The starting design was an antibody Fv against a DUF5675 domain-containing protein from Desulfovibrionaceae. Nothing was measured in the laboratory; all structures and effects on binding were computed.

Target sequence: MTDKFELIRLESNEAGTFGALCHGGQVFCLTLEPPDRNNAPDISCIPAGRYNCRRVRSPRFGPTFEVTGVPGRTHILFHQGNVAADTNGCVLLGSRYGALGRVRGVLDSGAAFGAFMARCDGLDGFELTISRTQGEG

Starting design: VH: QITLKESGPTLVKPTQTLTLTCTFSGFSMDLDYVIISWIRQPPGKALEWLASITLNDIERNNPSLKSRLTVTKDTSKNQVVLTMTNMDPVDTATYYCARAIYTEDGSLVIDIWGQGTLVTVSS VL: DIQMTQSPSSLSTSVGDRVTITCRASQDIGSLLAWYQQKPGKAPKLLIYAADDLESGVASRFSGSGSGTDFTFTISSLQPEDVATYFCQQNYSPRYTFGQGTKLEIK

Here is the predicted structure of the unmutated complex.
Amino acid sequence: MTDKFELIRLESNEAGTFGALCHGGQVFCLTLEPPDRNNAPDISCIPAGRYNCRRVRSPRFGPTFEVTGVPGRTHILFHQGNVAADTNGCVLLGSRYGALGRVRGVLDSGAAFGAFMARCDGLDGFELTISRTQGEG
Amino acid sequence: QITLKESGPTLVKPTQTLTLTCTFSGFSMDLDYVIISWIRQPPGKALEWLASITLNDIERNNPSLKSRLTVTKDTSKNQVVLTMTNMDPVDTATYYCARAIYTEDGSLVIDIWGQGTLVTVSS
Amino acid sequence: DIQMTQSPSSLSTSVGDRVTITCRASQDIGSLLAWYQQKPGKAPKLLIYAADDLESGVASRFSGSGSGTDFTFTISSLQPEDVATYFCQQNYSPRYTFGQGTKLEIK
Repeated sequence: MTDKFELIRLESNEAGTFGALCHGGQVFCLTLEPPDRNNAPDISCIPAGRYNCRRVRSPRFGPTFEVTGVPGRTHILFHQGNVAADTNGCVLLGSRYGALGRVRGVLDSGAAFGAFMARCDGLDGFELTISRTQGEG
Repeated sequence: QITLKESGPTLVKPTQTLTLTCTFSGFSMDLDYVIISWIRQPPGKALEWLASITLNDIERNNPSLKSRLTVTKDTSKNQVVLTMTNMDPVDTATYYCARAIYTEDGSLVIDIWGQGTLVTVSS
Repeated sequence: DIQMTQSPSSLSTSVGDRVTITCRASQDIGSLLAWYQQKPGKAPKLLIYAADDLESGVASRFSGSGSGTDFTFTISSLQPEDVATYFCQQNYSPRYTFGQGTKLEIK
């Protein structure tokens, strides 16, 4: 049985795409991705859908997981950061939403990323489903 | 008041590495979450964005120059440093550092520029 | 990358005239466009952001409009101190790109 994670996107605007990461029926941290720019490389969040994620080591971010199989995209990782400007398409993790200066972001990203990696201890990979809870819009 | 100032060599020989320092005052990167960008303007030509760095050390570089650019910061000194390798006469330009801030609608805008420093690349 | 095409490249007109400068983006950028004024030997100064929002401290004779791909910058009544080069810039992408500029002179 492959482990299954869900990223449920809650809101998307110019400040980013805000969501929650779930595993085992529990929301265990919050997420932030770039605004939706139609999957454009380096500036957009990735499309909703089902992906396989694999354990990797990033020269910049160290041990993490990569979201694979994204059309036209590579190096989509989970990593630390606070605002959408901190990522080129990757998934940032945090413990809560809050302001950093004038912009809304995710806070306690280091602790949230640490908890995510601890939750994934012993996994070579997992399945990720990305979906939206907002209405048909 | 808010200031940014570029410092470094004004004359560089072809193939040498350029190092420019942006020293800023009147704001803190962590209080307002600002992004420091490097932008250049060749004489008589359009502005060209080079690179940016965030509070969390996330660097973005212009893809056409990516292998040549490094941006680092030292927040204890209120400094951001641009390193650009393998300089060529076509890189002669005025180099600016600039502050980008988030607007109330969540977009980024460059609101304050440094005075700029002309860097000439010549034998 | 998103190309920004500005028109005209230069403009010479009289004090008191209405000035119009246009900027076209190579793709839909919503309202994520800024206008800058750059005087000779000086850094650019932000005038307008989000296509039509006037930056604090900027004179009300400056205005902007447009969305999508076509944008307009207007000086309602040209003053002598407005002699400068004007640039548009998209901030839809963090890979900022700029228009080539419009040099404005008094005839």

H: and L: mark the binder's heavy and light chains, each numbered sequentially; unprefixed residues belong to the target.

The heavy chain sat over the target loop from Asn82 to Asn88. H:Tyr33, H:Thr54 and H:Asn56 hydrogen-bonded to Asp86, while H:Arg60 and H:Tyr102 bonded to the loop's backbone. Alongside, CDR-L3 lay against Arg37, Asp42 and Ile43.

## Mutant 1

H:p.Asp32Ser + H:p.Ile58Val changed a CDR-H1 aspartate that grazed Gly101 and a CDR-H2 isoleucine resting on Phe61 and Asp86. The mutant ranked far worse than the start. It could not be placed reliably; the shorter valine may have left Phe61 poorly covered, but neither change was tried alone.

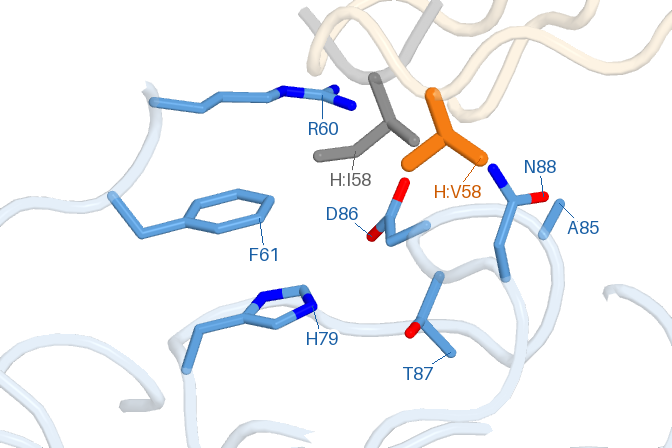
H:p.Ile58Val near target Phe61 and Asp86, with the old side chain gray, the new one orange and target residues blue. Here and below, any dashes link polar atoms that lie close in one sampled model; the text counts only contacts that most of the models share.

## Mutant 2

H:p.Glu59Ile + H:p.Tyr102Thr replaced a CDR-H2 glutamate that brushed target Arg60 and the CDR-H3 tyrosine that touched Val83 and Val103 and bonded to the Ala85 backbone. Predicted affinity fell sharply, and no dependable pose emerged. Threonine is probably too short to span those partners, although the other change may have contributed.

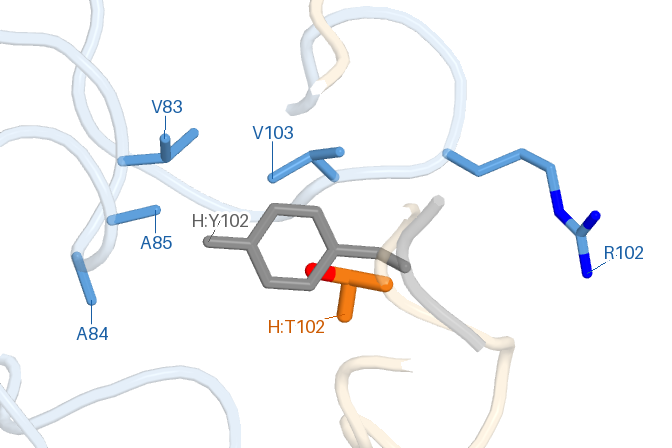
H:p.Tyr102Thr beside target Val83, Ala85 and Val103.

## Mutant 3

H:p.Tyr33Arg exchanged the CDR-H1 ring that lay on Val83 and Leu100 and hydrogen-bonded to Asp86. This was a poorer predicted binder, with an uncertain pose. Arginine could in principle pair with Asp86, but its charge likely suited the two hydrophobic residues badly.

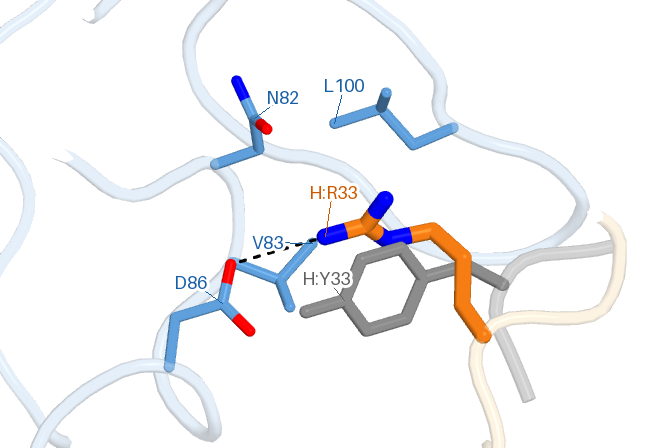
H:p.Tyr33Arg among target Val83, Asp86 and Leu100.

## Mutant 4

H:p.Arg60Asn shortened the CDR-H2 residue that hydrogen-bonded to Asn88 and the backbone of Ala85 and Thr87. The result was a predicted loss. The new contacts were unresolved, but asparagine plausibly lacked the reach to bond to that backbone.

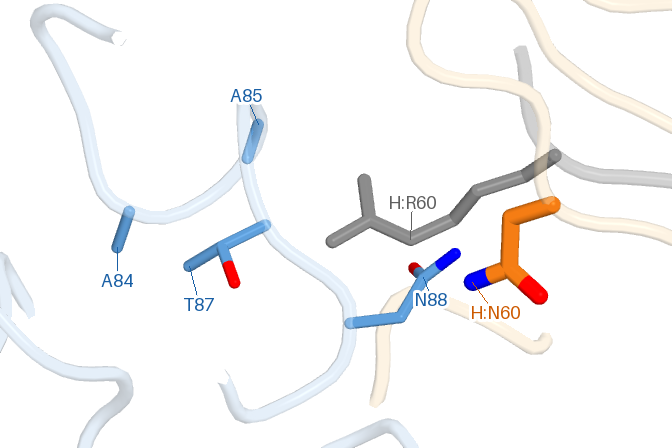
H:p.Arg60Asn facing target Ala85, Thr87 and Asn88.

## Mutant 5

H:p.Tyr102Arg + L:p.Tyr92Phe altered two tyrosines, the first on Val83, Val103 and the Ala85 backbone, the second in CDR-L3 against Arg37 and Ile43. The pair was far inferior by the score and gave no trustworthy complex. A charge between the valines may have been costly, though the missing light-chain hydroxyl could also have mattered.

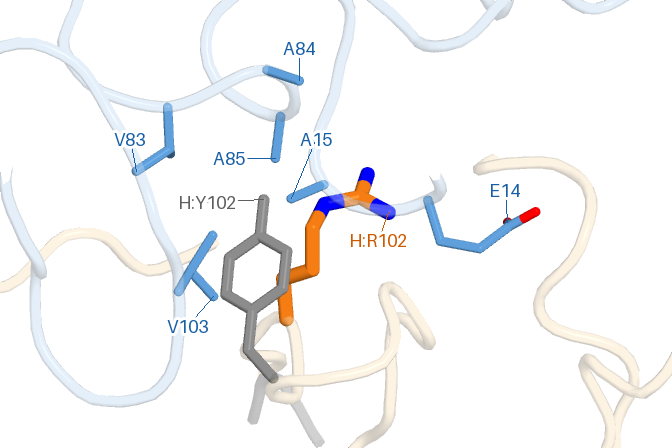
H:p.Tyr102Arg near target Val83, Ala85 and Val103.

## Mutant 6

L:p.Tyr92Val changed only the tyrosine lying against Arg37 and Ile43. A large predicted loss followed, leaving the start as the baseline. No pose was convincing, but a small branched side chain presumably could not replace the ring's broad surface.

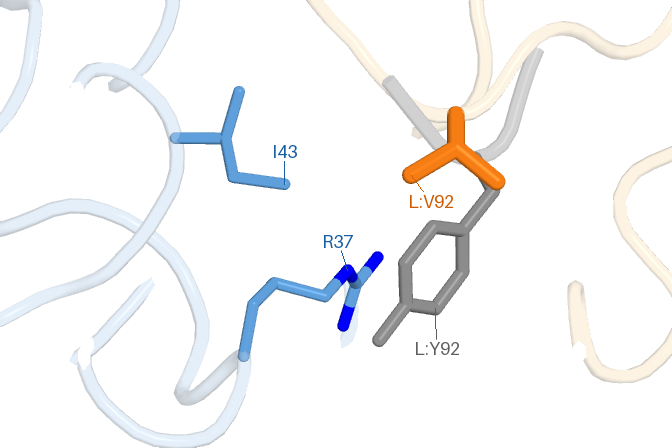
L:p.Tyr92Val laid onto the baseline's pose, with target Arg37 and Ile43.

## Mutant 7

L:p.Gly30Arg added a side chain at a CDR-L1 position with no consistent target contact. Predicted affinity rose, and this became the baseline. The arginine formed a salt bridge with Glu14, which apparently outweighed its closeness to the like-charged Arg37. The L:Tyr92 backbone also gained a hydrogen bond to Arg37, while L:Ser93 left Ile43.

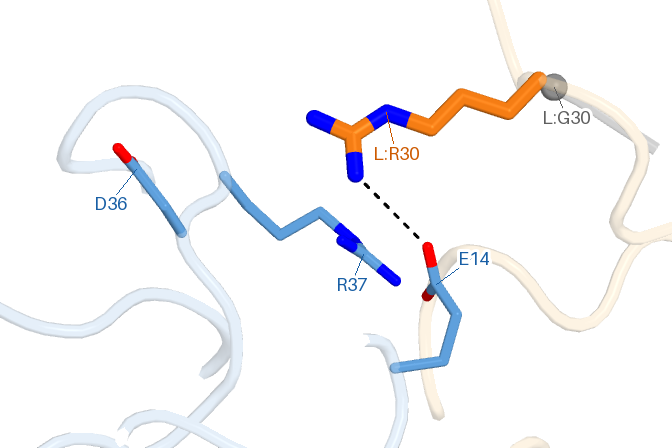
L:p.Gly30Arg with target Glu14, Asp36 and Arg37.

## Mutant 8

H:p.Tyr102Phe + L:p.Tyr92His substituted other aromatic rings for the heavy-chain tyrosine on Val83, Ala85 and Val103 and the light-chain tyrosine on Arg37. The mutant ranked far worse, with no reliable placement. Phenylalanine lacks a hydroxyl to offer Ala85, and histidine is smaller and more polar than tyrosine; either difference might have been responsible.

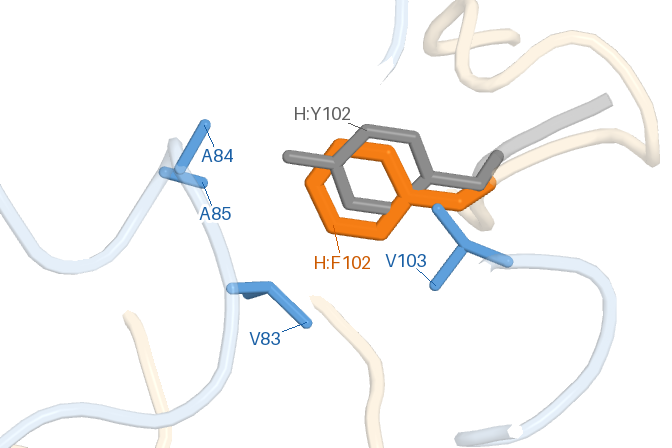
H:p.Tyr102Phe next to target Val83, Ala85 and Val103.

## Mutant 9

H:p.Arg60Gln + H:p.Gly106Ser replaced the arginine bonded to Ala85, Thr87 and Asn88 and a CDR-H3 glycine that skimmed Glu14, Ala15 and Val103. Predicted affinity fell. Glutamine kept Asn88 but lost the bonds to the target backbone, while serine settled against Glu14 and Ala15. As with asparagine, losing hold of the backbone was the likely cost.

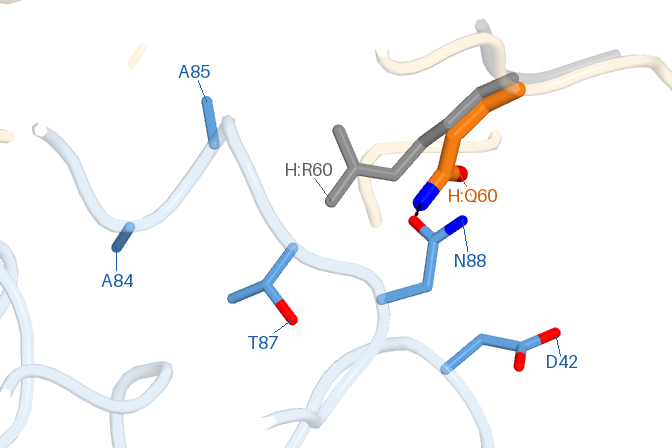
H:p.Arg60Gln beside target Ala85, Thr87 and Asn88.

## Mutant 10

H:p.Ile58Phe + H:p.Asp105Lys enlarged the residue on Phe61 and Asp86 and reversed a CDR-H3 charge in marginal contact with Glu14. This was a better predicted binder, and both changes were carried forward. Phenylalanine kept the old contacts and extended to target Arg60, Thr87 and Asn88, while H:Arg60 shifted its packing from Asn88 to Ala85. Lysine still only grazed Glu14. Broader packing seemed the likelier cause, though a more complementary charge may have helped.

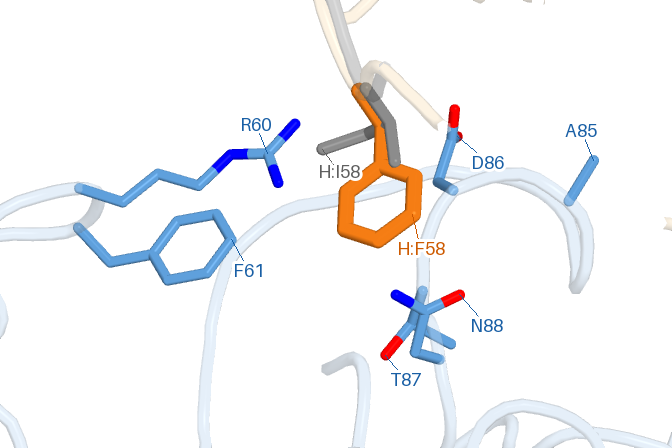
H:p.Ile58Phe among target Arg60, Phe61, Asp86, Thr87 and Asn88.

## Mutant 11

H:p.Leu31Pro + H:p.Glu104Leu changed a CDR-H1 leucine without a stable target partner and a CDR-H3 glutamate salt-bridged to Arg102. The mutant ranked worse. Proline gained a backbone hydrogen bond with Gly101, and the light chain added contacts at Asp36 and Ile43, but the new leucine made no lasting contact. The lost salt bridge probably outweighed those additions.

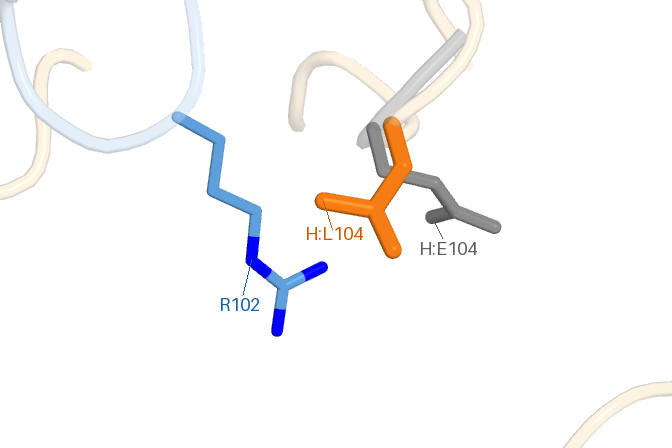
H:p.Glu104Leu opposite target Arg102.

## Mutant 12

H:p.Phe58Leu + H:p.Tyr102Ala removed two rings, one spanning target Arg60, Phe61 and Asp86 through Asn88, the other meeting Val83, Ala85 and Val103. The predicted loss was large. Leucine gave up Arg60 and Phe61, alanine retained only Val103, and H:Thr54 lost its contacts with Ala85 and Asp86. Together the smaller side chains appeared to loosen the fit around the central loop.

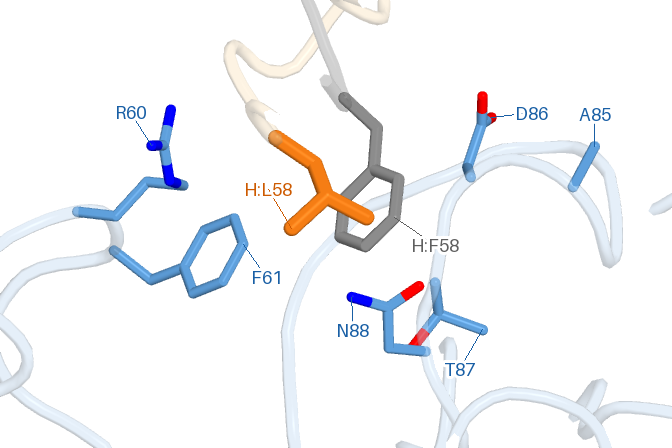
H:p.Phe58Leu with target Arg60, Phe61 and Ala85 through Asn88.

## Mutant 13

H:p.Glu104His + H:p.Ser107Gly replaced the glutamate paired with Arg102 and a CDR-H3 serine that scarcely reached Glu14. This was a much poorer predicted binder, whose pose remained uncertain. Histidine cannot supply the negative charge for Arg102, and glycine may also have made the loop too flexible.

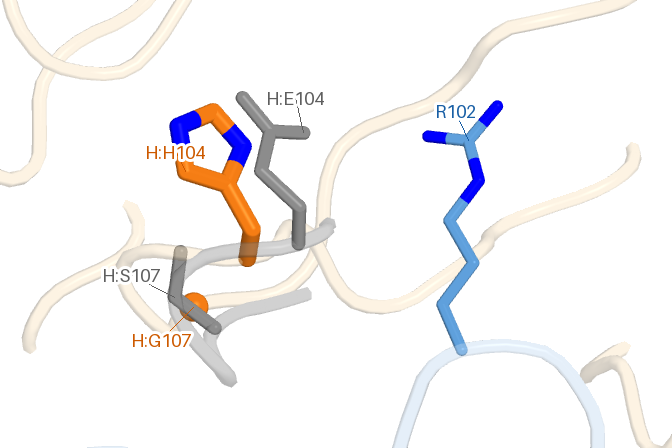
H:p.Glu104His + H:p.Ser107Gly laid onto the baseline's pose, with target Arg102.

## Mutant 14

H:p.Arg60His + L:p.Asn91Ser exchanged the arginine bonded to Ala85, Thr87 and Asn88 and a CDR-L3 asparagine with no persistent target contact. The pair brought a large predicted gain and became the baseline. Histidine kept only the bond to the Ala85 backbone, and serine found no regular partner. Elsewhere, H:Tyr33 gained packing with Asn82, H:Tyr102 with Ala85 and H:Thr103 with Arg102, while H:Ile35 left Ala85 and L:Pro94 left Ile43. A compact residue that still bonded to Ala85 may have let neighbouring loops settle, but the contacts did not explain the size of the gain or which change produced it.

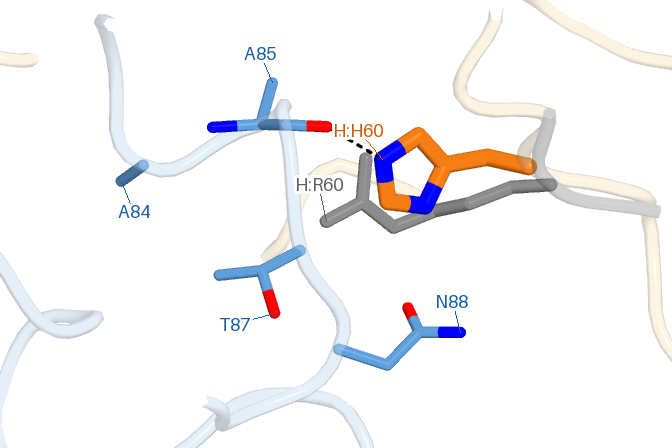
H:p.Arg60His near target Ala85, Thr87 and Asn88.

## The best design

The best design carried L:p.Gly30Arg + H:p.Ile58Phe + H:p.Asp105Lys + H:p.Arg60His + L:p.Asn91Ser. It ranked far better than the start, and its interface was modelled with confidence.

Final design: VH: QITLKESGPTLVKPTQTLTLTCTFSGFSMDLDYVIISWIRQPPGKALEWLASITLNDFEHNNPSLKSRLTVTKDTSKNQVVLTMTNMDPVDTATYYCARAIYTEKGSLVIDIWGQGTLVTVSS VL: DIQMTQSPSSLSTSVGDRVTITCRASQDIRSLLAWYQQKPGKAPKLLIYAADDLESGVASRFSGSGSGTDFTFTISSLQPEDVATYFCQQSYSPRYTFGQGTKLEIK

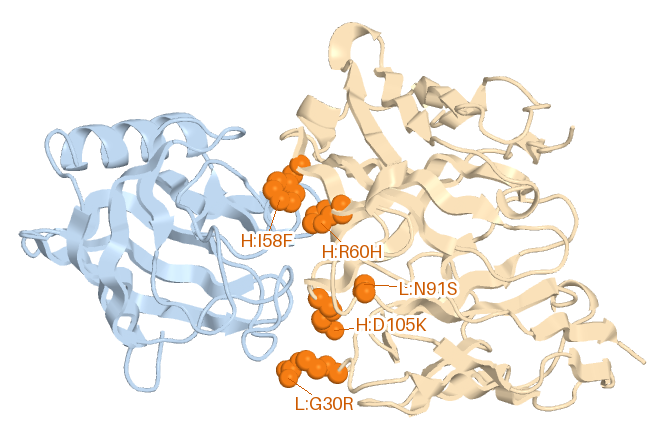
The final complex, with the target pale blue, the binder pale orange and side chains differing from the start as orange spheres.

## What the predictions favored

The predictions favored aromatic packing and hydrogen bonds around the Asn82 to Asn88 loop: H:Tyr33 and H:Tyr102 on Val83, H:Phe58 reaching Phe61, and the small polar H:Thr54 and H:Asn56 bonded to Asp86. At H:60, histidine and arginine both reached the Ala85 backbone, whereas designs with asparagine or glutamine ranked worse. Around the rim, the preferred arrangement put the ring of L:Tyr92 on Arg37 and Ile43 and paired opposite charges: L:Arg30 with Glu14, L:Arg95 with Asp42, and H:Glu104 and L:Glu55 with Arg102.

The predictions argued against shrinking the contact rings, putting charge against Val83, or removing the acid at H:104. Single changes supported the preferences at H:33, L:30 and L:92 and the case against asparagine at H:60; the rest came from paired changes or modelled contacts alone.